The target is a DUF3617 family protein from Methylobacterium aquaticum, or possibly one domain of it. The binding site lies mainly on its strands, where arginines sit beside hydrophobic side chains.

Target sequence: MIAALALMTTPVLAADPGFVGTWASSSKACKANPNVTGNAAFVIDRAAMYGNEWQCEIKNTVLTGEGGWRVGLACASEGDEYKRRVVWRLVGEKLHQVEGGKIATFTRCAMGDYRGHPKG

Starting minibinder, 89 residues: NKEDEEEAKRIIKKLRETLKRIIEKYKKSDKNEETTEDSINEANEHLLIAVIDVRALPGVSEEQKQEAISILKSLFGGAKEEIKELEKQ

Here is the predicted structure of the unmutated complex.
Amino acid sequence: MIAALALMTTPVLAADPGFVGTWASSSKACKANPNVTGNAAFVIDRAAMYGNEWQCEIKNTVLTGEGGWRVGLACASEGDEYKRRVVWRLVGEKLHQVEGGKIATFTRCAMGDYRGHPKG
Amino acid sequence: NKEDEEEAKRIIKKLRETLKRIIEKYKKSDKNEETTEDSINEANEHLLIAVIDVRALPGVSEEQKQEAISILKSLFGGAKEEIKELEKQ
Repeated sequence: MIAALALMTTPVLAADPGFVGTWASSSKACKANPNVTGNAAFVIDRAAMYGNEWQCEIKNTVLTGEGGWRVGLACASEGDEYKRRVVWRLVGEKLHQVEGGKIATFTRCAMGDYRGHPKG
Repeated sequence: NKEDEEEAKRIIKKLRETLKRIIEKYKKSDKNEETTEDSINEANEHLLIAVIDVRALPGVSEEQKQEAISILKSLFGGAKEEIKELEKQ
């Protein structure tokens, strides 16, 4: 009996947090050419948040009791370095971001839409 | 629907209790310009989270959502006024 329980305890890789994905302000922005400045898609993965000509490292993530995240970001853009602190809250397919007393709402982009987004 | 209307009430109750905790924490602080601003900013963050959650309720009419959001904003306004009054003491 104990040996059978030991055989069932294999390591399981953690699933990605819900904020992982490709995001944009609208479905139109999901398909926009990211080399045209402004309203283009950006990516959040486990370690970073980035778009055209900017990137942020995720320095810390605290799960809130509301099914959201308080996130510290170390960012770089055009040679400047700065810090951001955001709250992310996922509701359905929308990622809401609270920063600086404002709410920004992003929609999830489809996988096909993201394939045209340049890296770096 | 009634389940989502009850959830709106829970969101309001939770903000009220969170704001009370922020005020109690502020009462134990140095009550200077920095701690006052920090406490108001923390309260505002929780207000905005509550607004997001109310807006996301599918079974609540737009009119009911605006009523709930008005209540949330009033709670925040009262907490902000209380923090500023405590700063003057």

The binder rests its second helix on this site, which includes the target's R70, R85, V87, R89, V91, H96, V98, K102 and I103, plus G101 in a loop. All structures and binding outcomes here are computed, not measured. Mutations are always in the binder, and each mutant is compared with the baseline, the best design so far.

## Positions 48 and 52

Binder L48 packs against target V98, G101, K102 and I103, and I52 against target H96 and I103. What does L48V/I52H do? It ranks far lower, with no reliable binding pose. A shorter side chain and a more polar one probably fit this largely hydrophobic patch poorly.

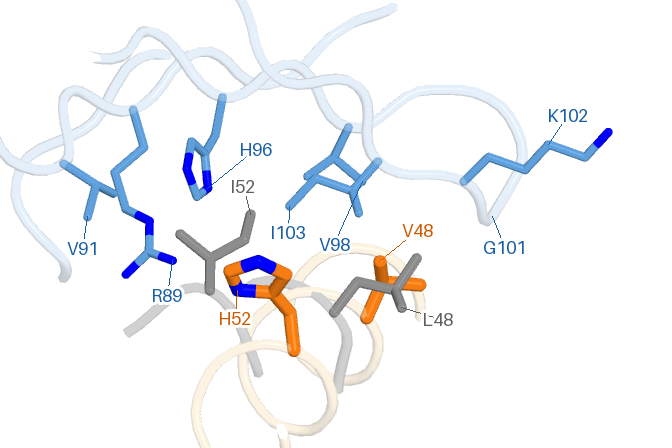
L48V/I52H near target H96, V98 and I103, with old side chains gray, new ones orange and target residues blue. Each close-up shows one of several predicted models, with close polar atoms joined by dashes; the description keeps to bonds found in a majority of the models.

## Positions 42 and 49

Binder E42 has no steady target contact, while I49 lies against target V87 and R89. How does E42T/I49V fare? The calculation favors it, making it the baseline. T42 also lacks a steady contact, V49 only grazes target V87, R89 and V98, and binder K14 loses its salt bridge to target E66. These contacts do not explain the gain.

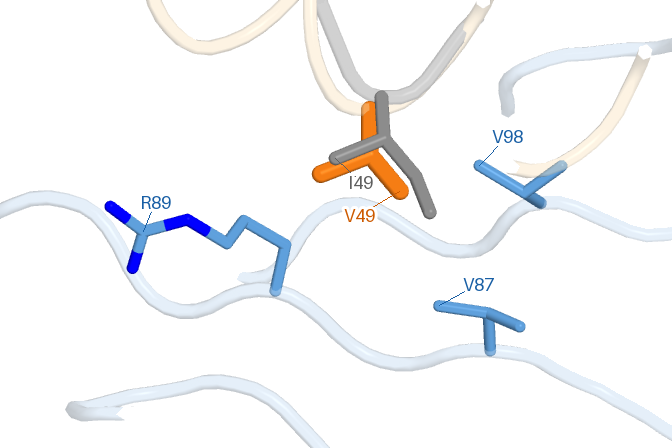
I49V with target V87, R89 and V98.

## Positions 38, 70 and 87

What about D38E/S70A/E87Y, where binder D38 brushes target R85 and the other two, in the third helix, make no steady contact? This mutant ranks higher and is carried forward. E38 forms a salt bridge with R85, plausibly through its longer reach. Binder A70 and Y87 stay off the interface, though they may contribute indirectly.

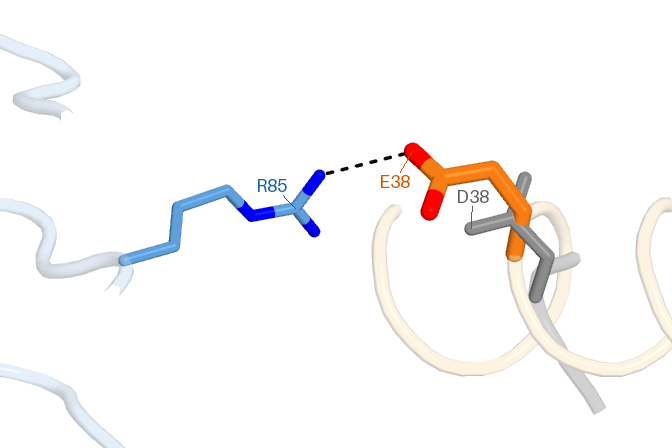
D38E with target R85.

## Positions 38 and 48

Binder E38 now pairs with target R85, and L48 covers the patch around target V98. How does E38K/L48M compare? It is strongly disfavored, and its placement is uncertain. Lysine likely repels R85, and flexible methionine may fit less snugly than leucine.

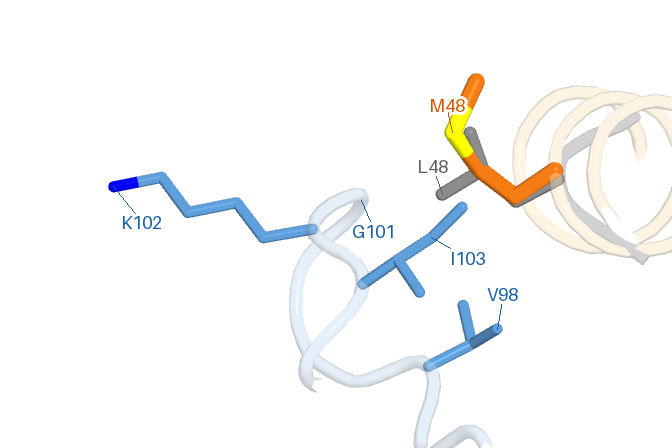
L48M with target V98, G101, K102 and I103.

## Positions 45 and 49

Binder E45 bridges target R70 and R85 and packs against V87, while V49 lightly contacts target V87 and R89. What follows from E45Y/V49I? The ranking drops steeply, and no dependable pose emerges. Since the starting design accommodates I49, the likelier cause is tyrosine, which cannot form those salt bridges.

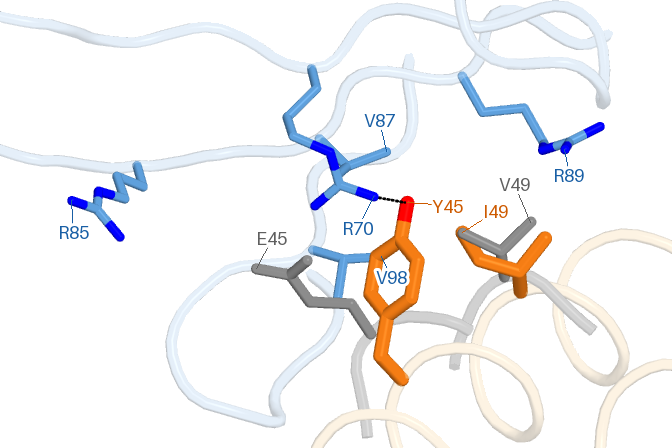
E45Y/V49I with target R70, R85, V87 and R89.

## Positions 38, 48 and 53

Binder E38 and D53 pair with target R85 and R89 respectively, and L48 sits on the hydrophobic patch. What is the effect of E38Q/L48M/D53E? The calculation heavily disfavors it and cannot place it with confidence. Losing a charge, reshaping the packing and lengthening an acid could each contribute.

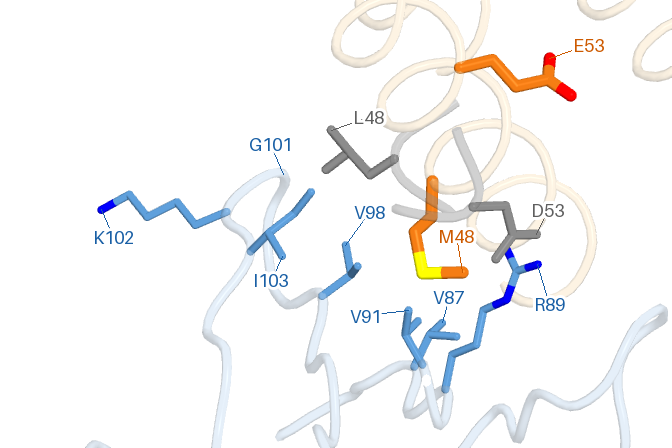
L48M/D53E with target R89, V98 and I103.

## Positions 45 and 52

How does E45N/I52A rank, given that binder E45 holds target R70 and R85 and I52 packs against target R89, H96 and I103? Far lower, without a trustworthy pose. Asparagine lacks the charge and alanine the bulk, so two separate contacts probably weaken together.

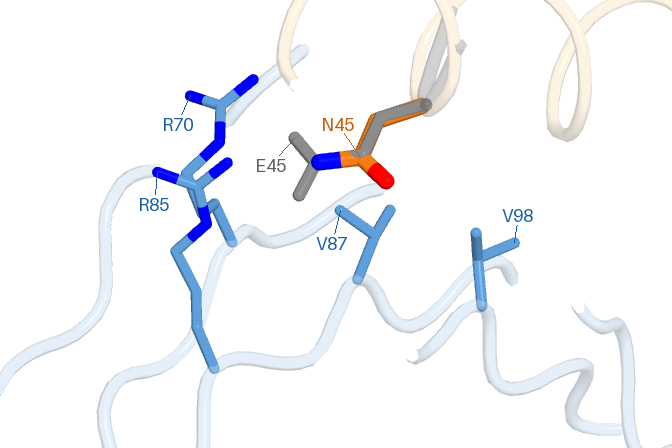
E45N laid onto the baseline pose, with target R70, R85 and V87.

## Positions 42, 45 and 48

Binder T42 skims target R70 and R85, E45 bridges both, and L48 rests on target V98 and I103. What happens with T42K/E45T/L48K? It is sharply disfavored and finds no convincing pose. It plausibly suffers from losing an acid and bringing positive charges to both the arginines and the hydrophobic patch.

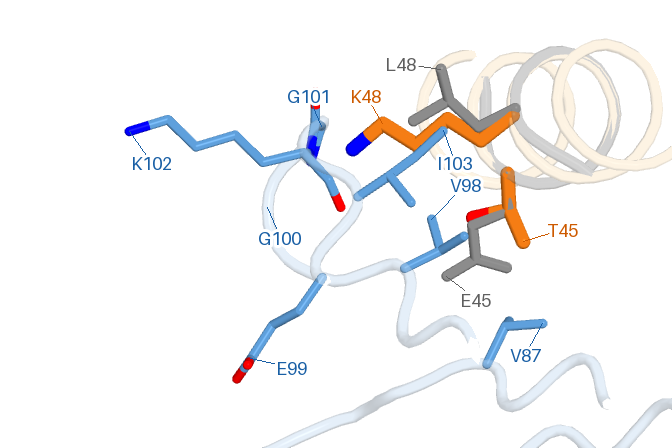
E45T/L48K laid onto the baseline pose, with target V87, V98 and I103.

## Positions 46 and 48

Binder H46 grazes target R70, and L48 spans target V98, G101, K102 and I103. Where does H46Q/L48A land? It ranks far below the baseline. Q46 grazes R70 as before, but A48 reaches only V98 and I103, which suggests that lost packing is the main cost.

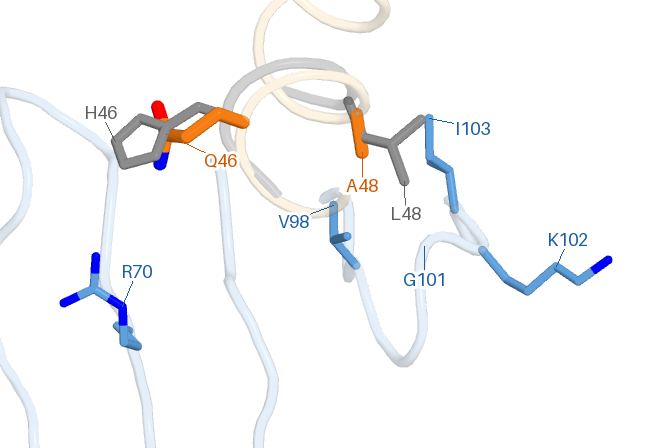
H46Q/L48A with target R70, V98, G101, K102 and I103.

## Positions 45, 53 and 55

Binder E45 pairs with target R70 and R85, D53 pairs with target R89, and R55 brushes target I103. What does E45D/D53N/R55N bring? The calculation disfavors it by a wide margin. D45 keeps only the R70 bridge, losing R85 and V87. N53 hydrogen-bonds to R89 instead of forming a salt bridge, and N55 has no steady contact. New contacts with target G65 and E66 apparently cannot offset the weaker arginine pairing.

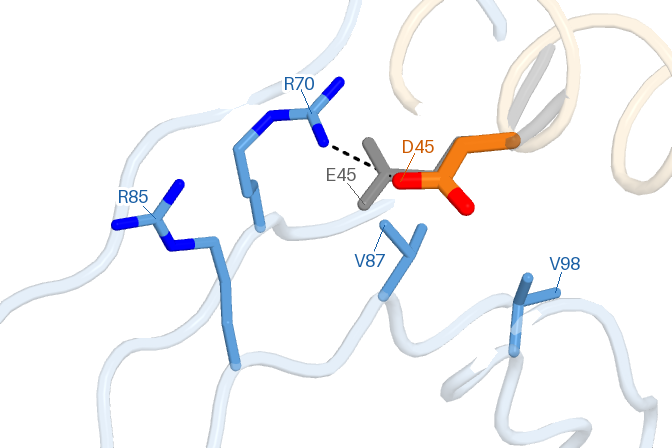
E45D with target R70, R85 and V87.

## Positions 44 and 47

Binder N44 just reaches target G101, and L47 has no steady target contact. How is N44E/L47A judged? It ranks higher and becomes the baseline. E44 packs against G101, while A47 stays clear of the target. The longer side chain may meet the loop better, though neither mutation is tested alone.

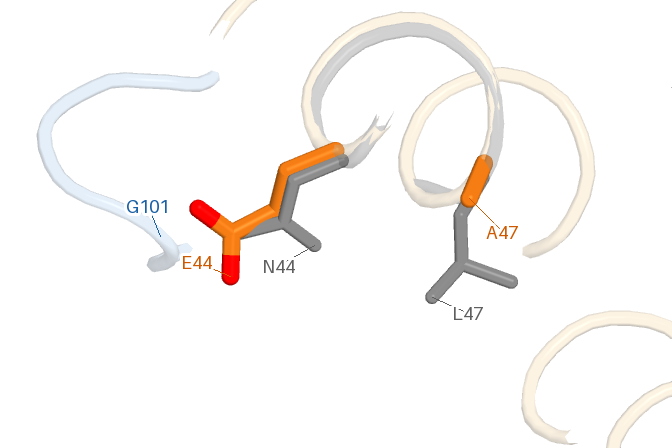
N44E/L47A with target G101.

## Positions 48 and 52 again

Binder L48 now packs against target V98, G101 and I103, and I52 against target R89, H96 and I103. What comes of L48Q/I52V? It ranks much lower, with no settled pose. A polar amide and a smaller side chain likely cover this surface poorly.

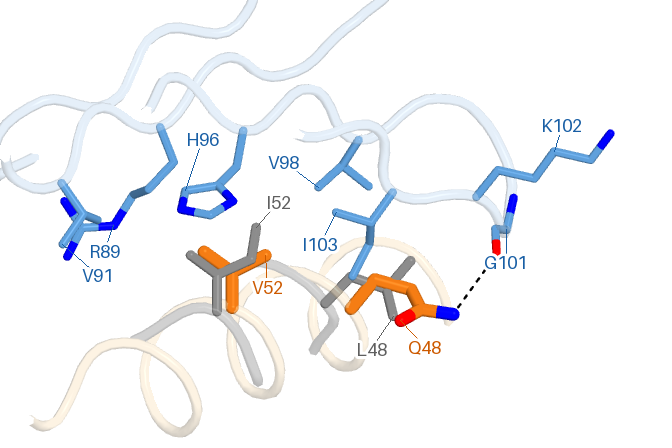
L48Q/I52V with target H96, V98 and I103.

## Positions 52 and 56

Binder I52 sits against target R89, H96 and I103, and A56 lightly touches target V91. How does I52L/A56F do? It is strongly disfavored, and its pose is unreliable. Phenylalanine may crowd V91, or leucine's different branching may spoil the fit.

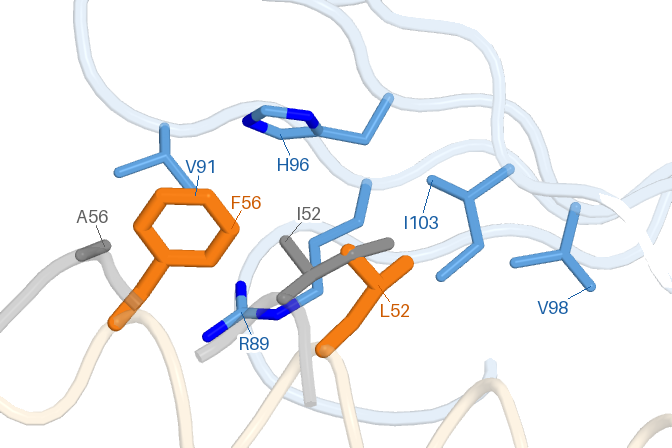
I52L/A56F with target V91, H96 and I103.

## Positions 41, 46 and 55

Binder N41 has no steady contact, while H46 and R55 graze target R70 and I103 respectively. What does N41I/H46D/R55N change? The calculation favors this mutant, so it takes over as baseline. I41 packs against target R85, D46 forms a salt bridge with R70, and N55 has no steady contact. The added packing and charge pairing may both help.

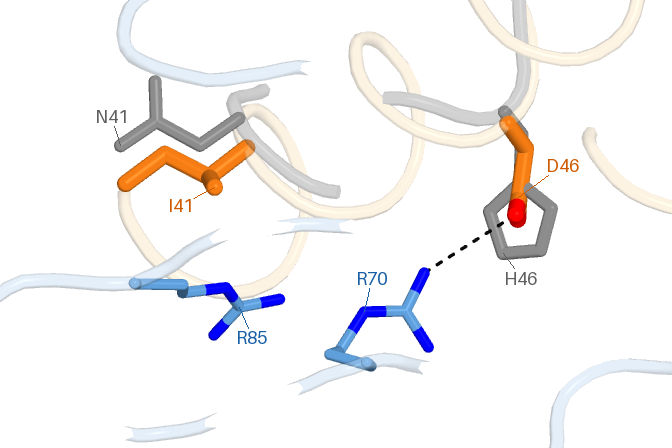
N41I/H46D with target R70 and R85.

## Positions 46 and 53

Binder D46 pairs with target R70, and D53 with target R89. What about D46G/D53S? It ranks lower. G46 makes no steady contact and S53 offers R89 only a hydrogen bond, although binder V51 now packs against target I103. The lost salt bridges probably matter, and glycine may also loosen the helix.

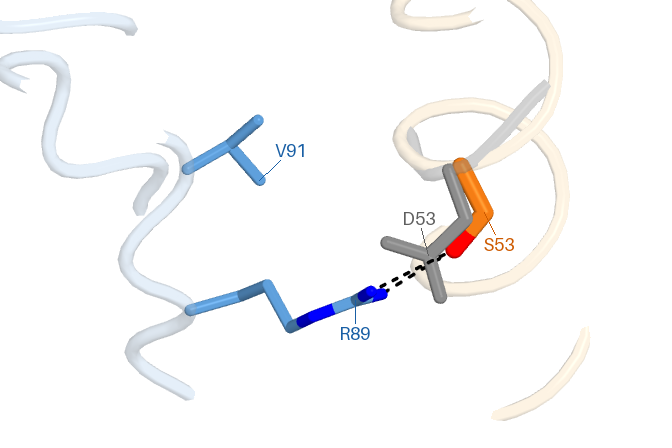
D53S with target R89 and V91.

## Positions 41, 44 and 45

Binder I41 leans on target R85, E44 on target G101, and E45 bridges target R70 and R85. How does I41V/E44R/E45K compare? It falls far down the ranking and lacks a credible pose. Turning two acids into bases likely brings repulsion from this positively charged site.

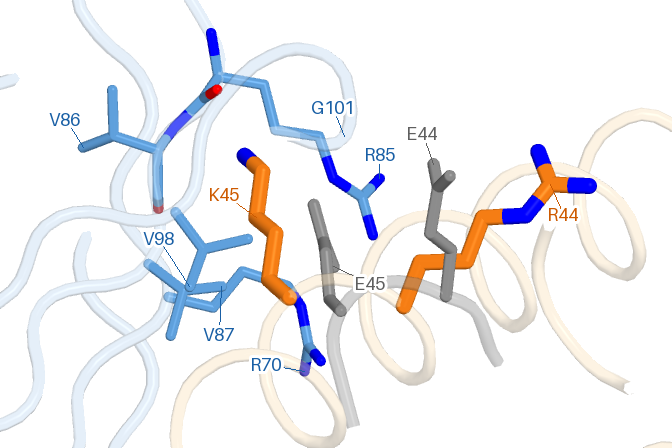
E44R/E45K laid onto the baseline pose, with target R70, R85 and G101.

## Positions 38, 44 and 51

Binder E38 pairs with target R85, E44 meets target G101, and V51 skims target I103. What results from E38R/E44D/V51F? The calculation strongly disfavors it and leaves its placement in doubt. Arginine facing R85, a shorter reach toward the loop and a bulky ring beside I103 are all possible causes.

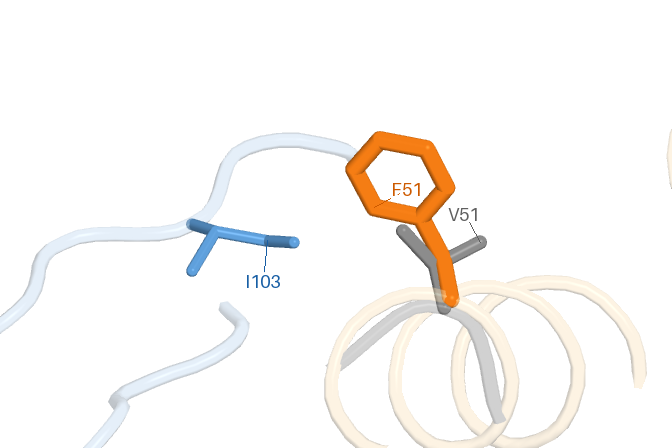
V51F with target I103.

## The overall best design

The best design is the baseline reached with N41I/H46D/R55N, which also carries E42T/I49V, D38E/S70A/E87Y and N44E/L47A. It ranks far higher than the start, with a confidently predicted interface.

Final sequence: NKEDEEEAKRIIKKLRETLKRIIEKYKKSDKNEETTEESIITAEEDALVAVIDVNALPGVSEEQKQEAIAILKSLFGGAKEEIKELYKQ

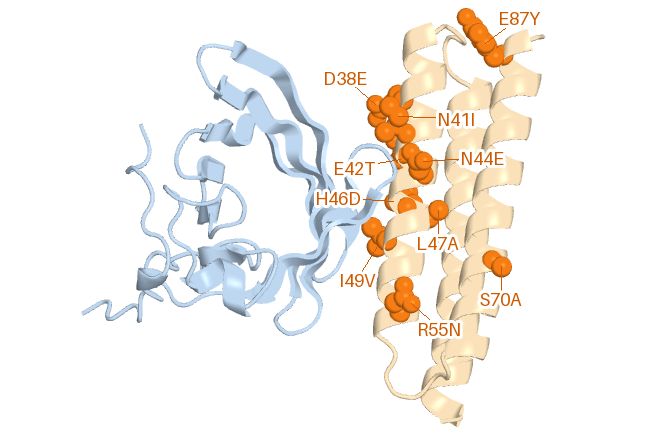
The final complex, with the target pale blue, the binder pale orange and side chains that differ from the start as orange spheres.

## What this target wants

The predictions favor a helix that presents acids to the target's arginines: binder E38 to R85, E45 to R70 and R85, D46 to R70, and D53 to R89. Glutamate seems to give the right reach at 38 and 45. Around these pairs, binder I41 packs against target R85, T42 hydrogen-bonds to it, V49 packs against target R89, and E44 meets target G101.

They also favor closely fitted hydrophobic side chains, with binder L48 on target V98, G101 and I103, and I52 on target R89, H96 and I103. Every mutant that changes E45, L48 or I52 ranks far lower, although each carries more than one mutation, so individual effects remain inferred.

The calculations argue against positive charges facing the arginines, against neutralizing the paired acids, and against shrinking, reshaping or adding polarity to the side chains at binder positions 48 and 52. Bulky rings at 51 and 56 also appear only in disfavored mutants.